Designing a nanobody against a Streptomyces DUF4186 protein

The surface this nanobody covers is built from helices and neighboring loops of a DUF4186 domain-containing protein from Streptomyces. It mixes charged arginines and glutamates with tyrosine, histidine and leucine side chains, so it offers both polar partners and places for nonpolar packing.

Target sequence: MEQDRLDAVLERIARIPFRAKFHLRPAEREYVALRGMVAVRRHARELIDSRLAPACPVRDGRQTPWGGHPVFRAQHATATCCRTCLQINHGIAKGRELSEQERERVVGLICLWIERECRAGPRRLPDPPATLF

Starting nanobody: DVQLVESGGGLVQPGGSLRLSCVASGFDIEWYLVGWVRQAPGKGLEWVSYILTPKIIEYADSVEGRFAISRDNAKNTLYLQMNRLKPEDTAVYYCAKEYFPLAGSNGVSASIAGQGTQVTVSS

In silico complex, binder last:
């Protein structure tokens, strides 16, 4: 039941061209395989609590790196990367701290997206190597 | 541009301690996954430790309990405190941005930009 609601949200967000183009890079897939989803979920919760949940995050709009951790990529893919994205795409108002239920929902979306990416397998055209940063 | 400057290596006896430093420029160390990798003579890169937040810190099995990673965000500097050093710890140590440890101690995918700092543990 809760996963069905998250699935519907992911399908809606995936219709946005900018969001649809994000995929886990090979190194990010390996990270998930190494650490497992229990650890990745814990990392997502910590990152959301510290960087997204505050009423006025310090670097809102710039606080989520484009890569380096699977959660970062997922946040861009699910439009959970900043408070403006949460307001526009998820109906979560700016200016107040996220509730416990909102945090759980955001973490659930991130983790579901990551799980789907891992099941889908690697892309034929890999992302640029990390050394290009 | 991204720069990473390692220092603090040296020659120590087994059981000794060293503290490595890595000064970063071109990005804010607080917001990225950063860590330490090492390369022993004639071997590939080996993952040592990484930090993303004070609550997201990992160590390779071979160093857990002996090494401690930390950072000073105001100085944009990453540290590695190395205690109870062993000859097996002899390596060039590099700090890295966007560090992704793979299964086992020998797998690593990372952005390395510095020259590293030599650590030699010998009696």
């Amino acid at each position: 039941m809760e996963q069905d609601r998250l699935d519907a949200v992911l399908e809606r967000i995936a219709r946005i061209p900018f969001r649809a183009k994000f995929h886990l890079r090979p190194a990010e897939r390996e990270y998930v395989a190494l650490r497992g989803m229990v650890a990745v979920r814990r990392h997502a919760r910590e990152l959301i609590d510290s960087r997204l949940a505050p009423a006025c995050p310090v670097r809102d709009g710039r606080q989520t790196p484009w890569g380096g951790h699977p959660v970062f990529r997922a946040q861009h893919a699910t439009a959970t990367c900043c408070r403006t994205c949460l307001q526009i795409n998820h109906g979560i108002a700016k200016g107040r701290e996220l509730s416990e239920q909102e945090r759980e929902r955001v973490v659930g979306l991130i983790c579901l997206w990551i799980e789907r990416e891992c099941r889908a397998g690697p892309r034929r055209l890999p992302d640029p190597p990390a050394t290009l940063f | 541009d991204v720069q990473l400057v390692e220092s603090g290596g040296g020659l120590v006896q087994p059981g000794g301690s060293l503290r490595l430093s890595c000064v970063a420029s071109g990005f804010d160390i607080e917001w990225y996954l950063v860590g330490w990798v090492r390369q022993a003579p004639g071997k590939g890169l080996e993952w040592v430790s990484y930090i993303l937040t004070p609550k997201i810190i990992e160590y390779a099995d071979s160093v857990e309990g002996r090494f401690a990673i930390s950072r000073d965000n105001a100085k944009n500097t990453l540290y590695l405190q190395m205690n109870r050093l062993k000859p097996e710890d002899t390596a060039v140590y590099y700090c890295a941005k966007e560090y992704f440890p793979l299964a086992g101690s020998n797998g690593v995918s990372a952005s390395i930009a510095g020259q590293g700092t030599q650590v030699t543990v010998s009696s």

All structures and binding outcomes described here come from computation, with nothing measured. Residues are numbered sequentially along each chain, without an antibody numbering scheme. Target residues are always identified as such, and the others belong to the binder. Each mutant is made from the template, the best design so far, which at first is the starting nanobody.

What happens when Asp28Phe and Phe100Ser are made together?

Prediction: The pair is computed to be strongly unfavorable. In the template, Asp28 forms a salt bridge with target Arg59, and Phe100 lies against target Ala27, Glu28, Tyr31, Gly68 and His69. The mutant cannot be placed reliably on the target, and the loss of either the charge or the ring could be responsible.

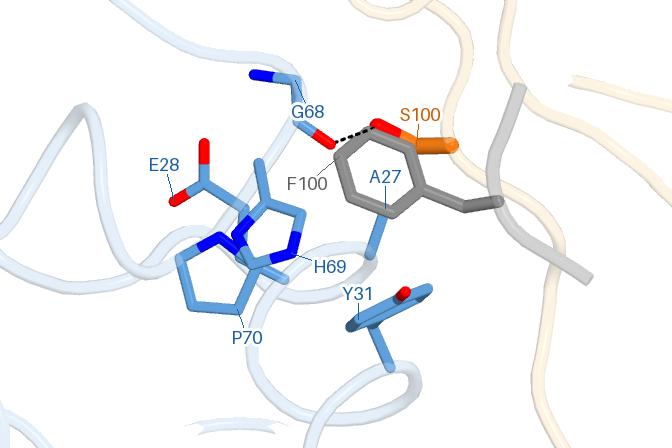
Phe100Ser, with the old side chain in gray, the new one in orange, and target residues including Tyr31, Gly68 and His69 in blue. Here and below, any dashes link polar atoms that lie close in one sampled model; the text follows the consensus of the predictions, so the two can differ.

How does Phe100Gly fare by itself?

Prediction: It ranks far worse, and no dependable binding arrangement emerges. Glycine has no side chain to reach between the target helix and loop that Phe100 touches, and it also loosens the backbone. Filling this space probably matters.

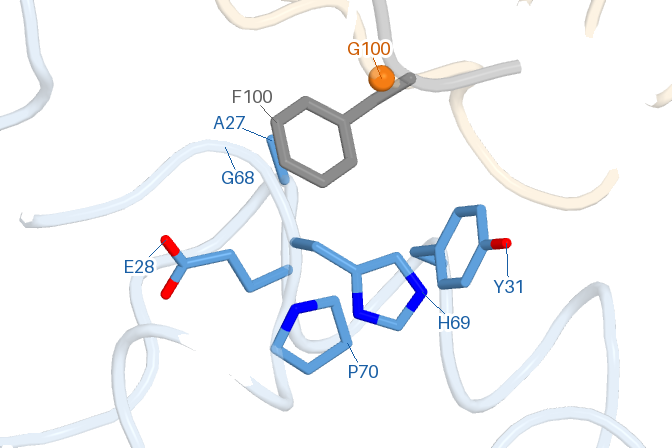
Phe100Gly beside target Ala27, Glu28, Tyr31 and His69.

What about Glu98Tyr combined with Leu102His?

Prediction: Predicted binding is greatly reduced. Glu98 originally rests on target Gly68, and Leu102 on target Glu30. Both become rings, but the modelled complex is too uncertain to show where they go or which causes the trouble.

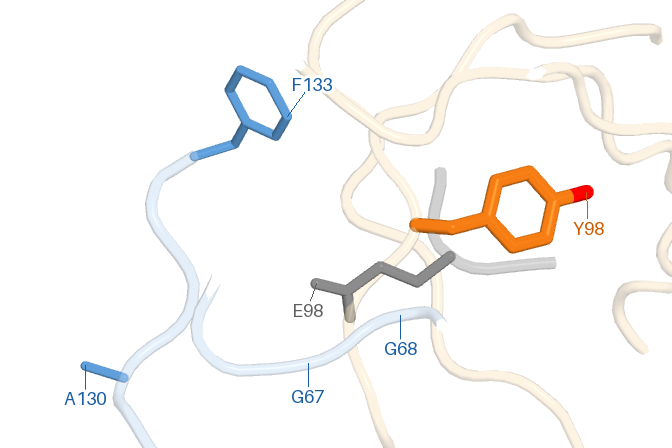
Glu98Tyr near target Gly67, Gly68 and Phe133.

Does Lys55Arg, one positive side chain for another, make a difference?

Prediction: The replacement is predicted to be neutral. Lysine already lies against target Glu46, and arginine keeps that contact while adding a salt bridge. The new pairing may only repay the cost of pulling charged groups away from water. The template keeps lysine.

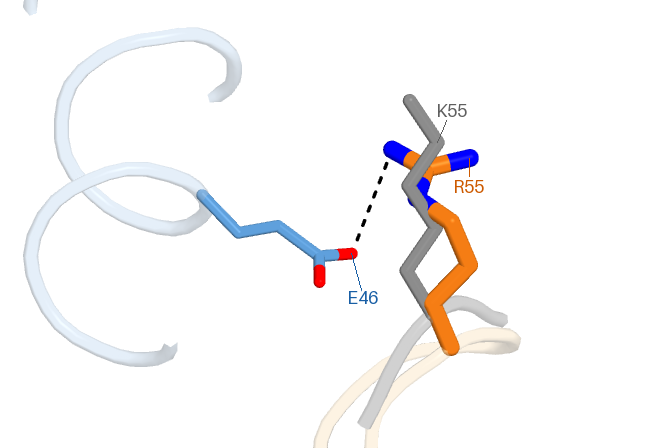
Lys55Arg next to target Glu46.

Where do Trp31Val and Ala103Tyr together leave the design?

Prediction: Predicted binding is essentially unchanged, and neither replacement is kept. Valine preserves the backbone hydrogen bond to target Arg51 but trades tryptophan's packing on target Arg51, Arg59 and Gln63 for target Pro65. Ala103 only grazes target Leu34, whereas tyrosine packs there and on target Glu30, to which it makes a backbone hydrogen bond. Pro101 loses target Leu34. Gains and losses may cancel.

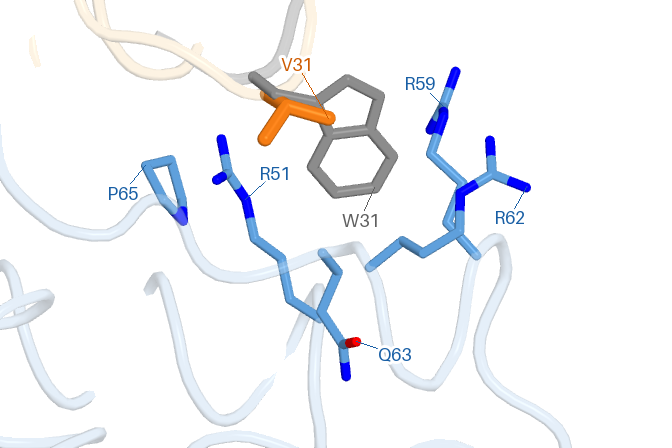
Trp31Val among target Arg51, Arg59, Gln63 and Pro65.

What does Phe100Leu do?

Prediction: It is predicted to stabilize the complex, and this mutant becomes the template. Leucine keeps the contacts with target Ala27, Glu28, Tyr31 and Gly68, giving up target His69, while Ala103 settles against target Leu34. Taken with the glycine result, this suggests that the site needs hydrophobic bulk and accommodates a branched side chain more easily than a ring.

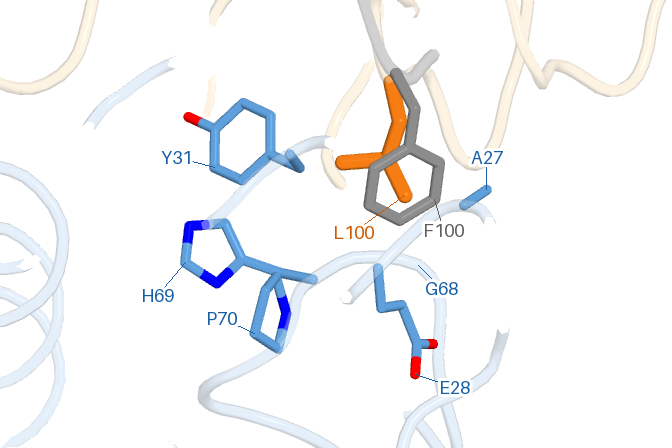
Phe100Leu with target Ala27, Glu28, Tyr31 and Gly68.

With Leu100 in place, what follows from Trp31Asp and Ala103Pro?

Prediction: The combination is predicted to be highly deleterious. It removes the ring lying on target Arg51, Arg59 and Gln63 and constrains the backbone beside target Leu34. With no trustworthy model of the bound mutant, this pair alone cannot tell us which change matters.

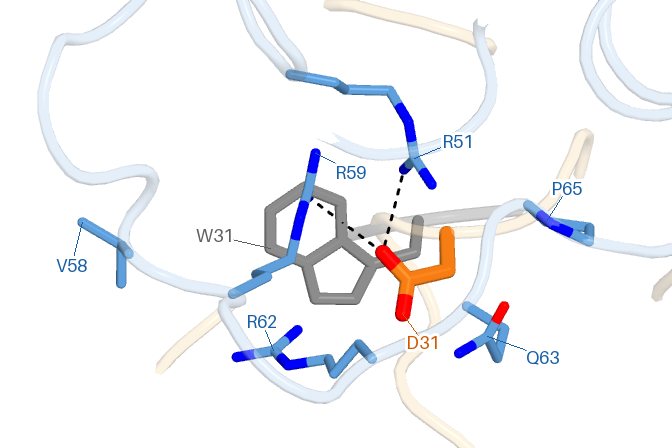
Trp31Asp near target Arg51, Arg59 and Gln63.

How do two serines, Trp31Ser and Ile56Ser, compare with the template?

Prediction: The mutant ranks worse. Ser31 retains only the backbone hydrogen bond to target Arg51. Ser56 exchanges isoleucine's packing on target His43 and Glu46 for hydrogen bonds to target Arg42 and Glu46. Some contacts appear elsewhere, including a salt bridge from binder Glu30 to target Arg59, but Thr53 leaves target Glu46, and Pro101 and Ala103 leave target Leu34. The new contacts apparently fail to make up for the lost packing.

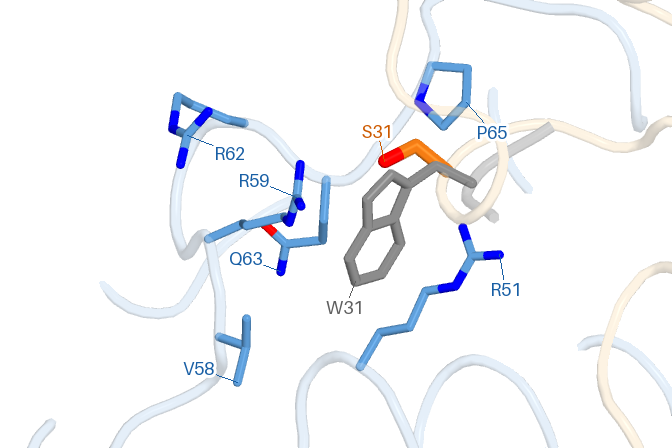
Trp31Ser alongside target Arg51, Arg59 and Gln63.

What is the effect of Asp28Trp?

Prediction: Predicted binding is reduced. Tryptophan lies against target Arg59 but cannot reproduce aspartate's salt bridge. Binder Glu30 picks up a bridge to that arginine and Trp31 reaches target Val58, while Pro101 loses target Leu34. A negative charge at position 28 seems to suit the arginine better than a large ring does.

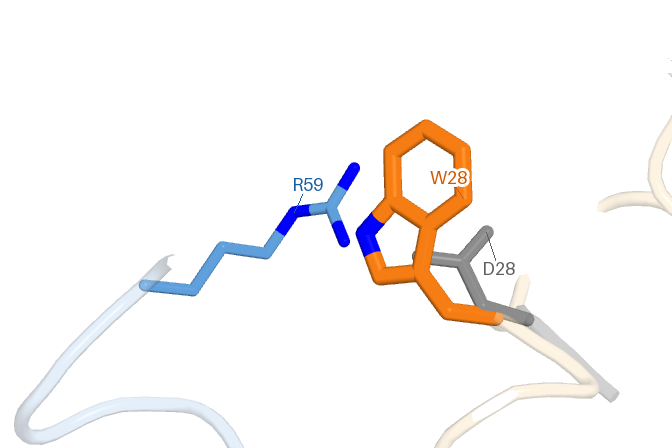
Asp28Trp beside target Arg59.

How does the interface respond to Leu52Tyr?

Prediction: The replacement is computed to be very unfavorable. Leu52 nestles against target Leu47, His69 and Phe72, a largely nonpolar patch. Tyrosine is longer and has a polar tip, so it may not fit, although the mutant yields no reliable complex in which to check this.

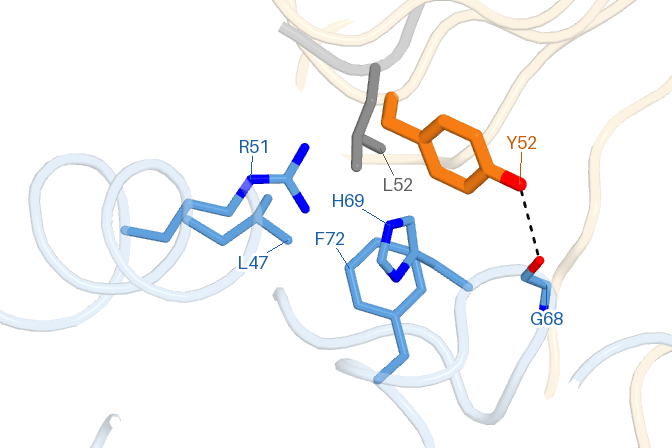
Leu52Tyr with target Leu47, His69 and Phe72.

What comes of pairing Leu33Tyr with Leu100Gly?

Prediction: This mutant ranks far worse. Leu33 touches target His69, whereas tyrosine only brushes target Tyr31 and Gly68. Gly100 holds none of leucine's contacts steadily, the binder shifts, and Tyr50 loses its hydrogen bond to target Tyr31. The earlier glycine mutant makes position 100 a likely cause, though Tyr33 may contribute.

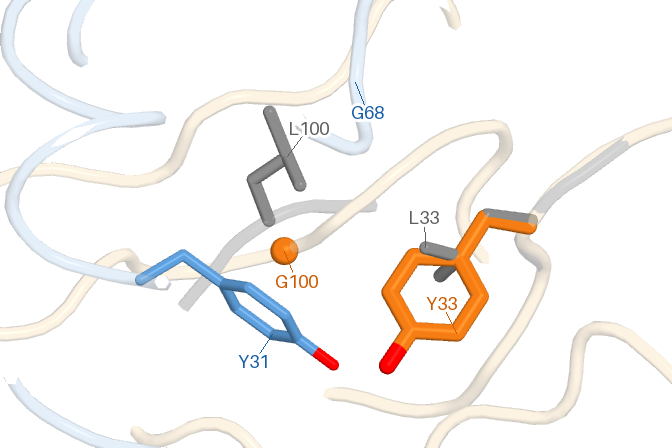
Leu100Gly and Leu33Tyr near target Tyr31 and Gly68, with the old binder overlaid on the new pose.

And Leu33Phe on its own?

Prediction: It is predicted to destabilize the complex. Phenylalanine keeps the contact with target His69 and adds target Tyr31, but Glu98 loses target Gly68 and Pro101 loses target Leu34. The ring may win its extra contact by displacing its neighbors.

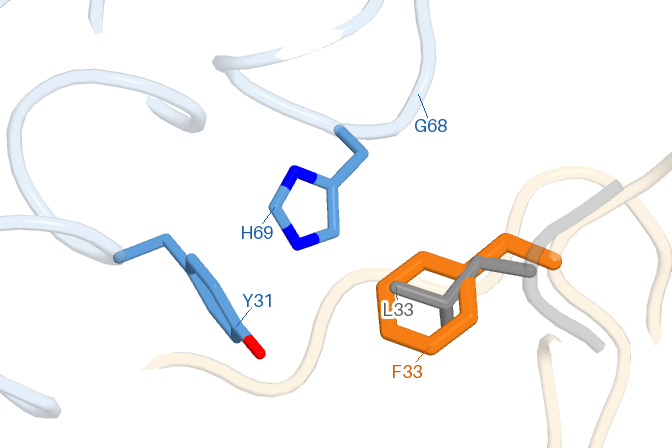
Leu33Phe among target Tyr31, Gly68 and His69.

What should we expect from Ile56Leu with Glu98Gln?

Prediction: Predicted binding is sharply reduced. Like isoleucine, Leu56 meets target His43 and Glu46, but Gln98 lacks glutamate's steady contact with target Gly68. Thr53 parts from target Glu46 and Ala103 from target Leu34, while Asp28 gains packing on target Arg59 and Leu52 a backbone hydrogen bond to target Arg51. These modest shifts do not readily explain so large a drop, and neither replacement is tested alone.

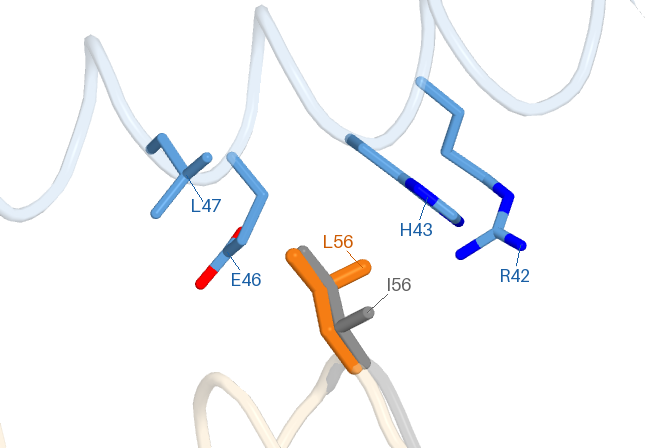
Ile56Leu beside target Arg42, His43, Glu46 and Leu47.

How do the adjacent replacements Ala103Pro and Gly104Ser turn out?

Prediction: Predicted binding is greatly improved, and both join Leu100 in the template. Proline keeps alanine's contact with target Leu34 and adds target Glu30. Where glycine has no lasting contact, Ser104 hydrogen bonds to that same glutamate. Val37 and Ala113 also gain packing against Phe133, the target's last residue. Both replacements restrict the backbone and may steady the loop, but their shares of the gain cannot be separated.

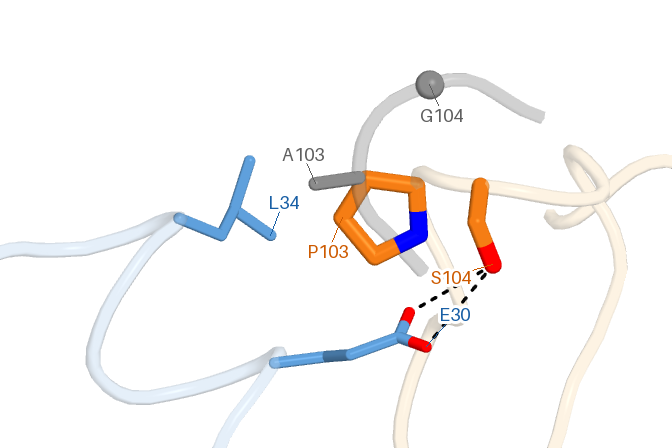
Ala103Pro and Gly104Ser with target Glu30 and Leu34.

On this template, what does Trp31Asp do alone?

Prediction: It is predicted to be strongly deleterious. Aspartate forms salt bridges with target Arg51 and Arg59, but gives up tryptophan's backbone hydrogen bond and its packing on those arginines and target Gln63. Val37 also loses target Phe133, and Tyr50 no longer packs against target Tyr31. This site seems to value nonpolar contact above complementary charge, which may also explain the earlier result for Trp31Asp with Ala103Pro.

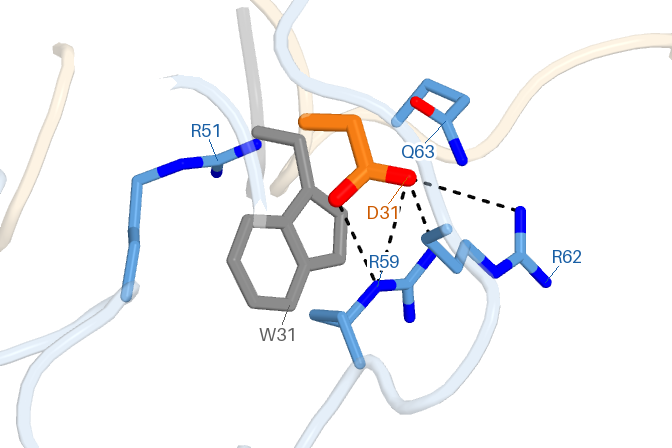
Trp31Asp among target Arg51, Arg59, Arg62 and Gln63.

What if Leu52Pro accompanies Leu102Trp?

Prediction: The pair ranks far worse. Proline touches target His43 instead of target Leu47, His69 and Phe72. Trp102 keeps leucine's contact with target Ala27 and adds packing and a hydrogen bond to target Glu30. Leu33 and Thr53 gain contacts, but Ile56 loses target Glu46 and Pro103 loses target Glu30. Removing leucine from its nonpolar patch is a plausible cause, though tryptophan may share the blame.

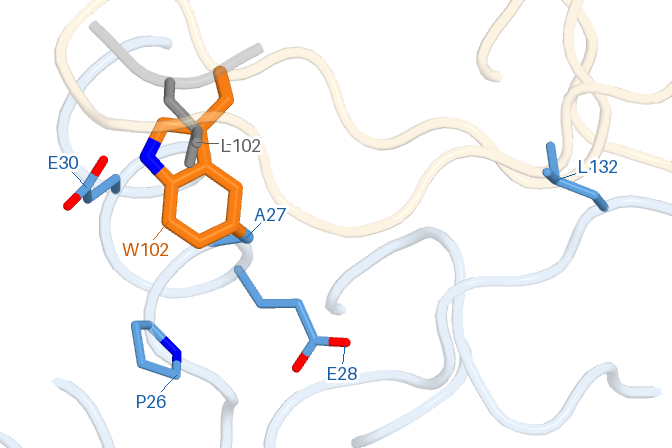
Leu102Trp near target Ala27, Glu28 and Glu30.

How are two arginines, Tyr50Arg and Ser109Arg, received?

Prediction: Together they are computed to be highly unfavorable. Tyr50 packs against and hydrogen bonds to target Tyr31, whereas Arg50 bonds to the backbone of target Gly68. Ser109 skims target Ala27 and Leu132, and Arg109 rests on target Ala130. Among other rearrangements, Leu33 moves from target His69 to target Phe72, and Pro103 loses target Glu30. Breaking the tyrosine pairing may be costly, as may adding positive charge near an arginine-rich surface.

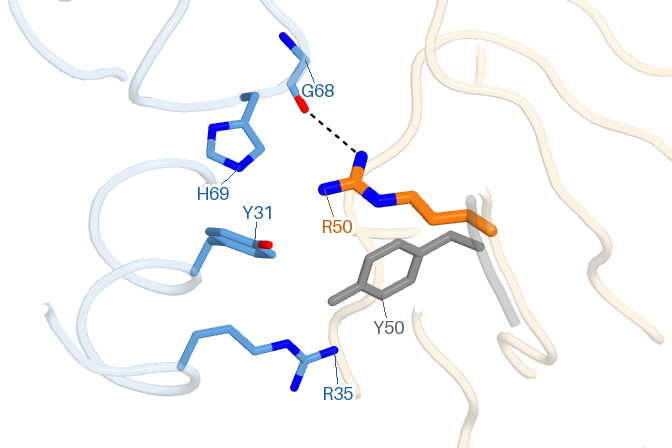
Tyr50Arg with target Tyr31, Arg35, Gly68 and His69.

What does Leu33Met bring?

Prediction: It is predicted to destabilize the complex severely. Methionine, like phenylalanine before it, keeps target His69 and adds target Tyr31. Here Val37 and Ala113 both lose target Phe133. The local contacts do not explain the size of the drop, but a looser hold on the target's tail might.

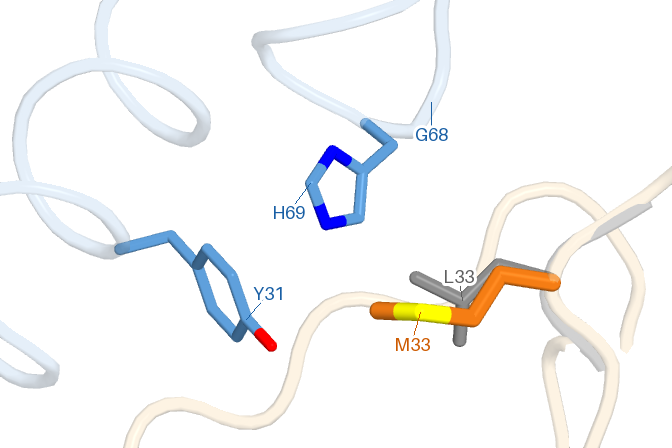
Leu33Met beside target Tyr31, Gly68 and His69.

The best design overall carries Phe100Leu, Ala103Pro and Gly104Ser. It ranks far better than the starting nanobody, and its interface is predicted with confidence.

Final nanobody: DVQLVESGGGLVQPGGSLRLSCVASGFDIEWYLVGWVRQAPGKGLEWVSYILTPKIIEYADSVEGRFAISRDNAKNTLYLQMNRLKPEDTAVYYCAKEYLPLPSSNGVSASIAGQGTQVTVSS

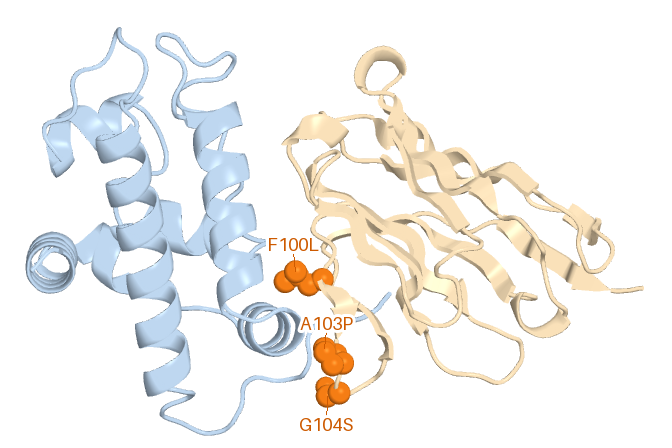
The whole final complex, with the target in pale blue, the binder in pale orange, and the side chains changed by Phe100Leu, Ala103Pro and Gly104Ser as orange spheres.

What, then, does this target want from a binder? The predictions favor nonpolar side chains of well-matched size: Leu100 between target Tyr31 and Gly68, Leu52 on target Leu47, His69 and Phe72, and Leu33 against target His69. They favor Pro103 and Ser104 as a pair beside target Glu30 and Leu34, in an arrangement that also lets the binder pack around target Phe133.

The favored design also keeps Tyr50 on target Tyr31, Ile56 on target His43 and Glu46, and an acid at position 28 for target Arg59. Position 31 appears to need a nonpolar side chain, with tryptophan retained and valine tolerated in the company of Tyr103. Position 55 accepts lysine or arginine.

The predictions argue against glycine at position 100, aspartate at 31, tyrosine at 52, tryptophan at 28, and phenylalanine or methionine at 33. They also discourage giving up established packing for a new salt bridge or hydrogen bond, since an added contact has to be weighed against what the rest of the interface loses.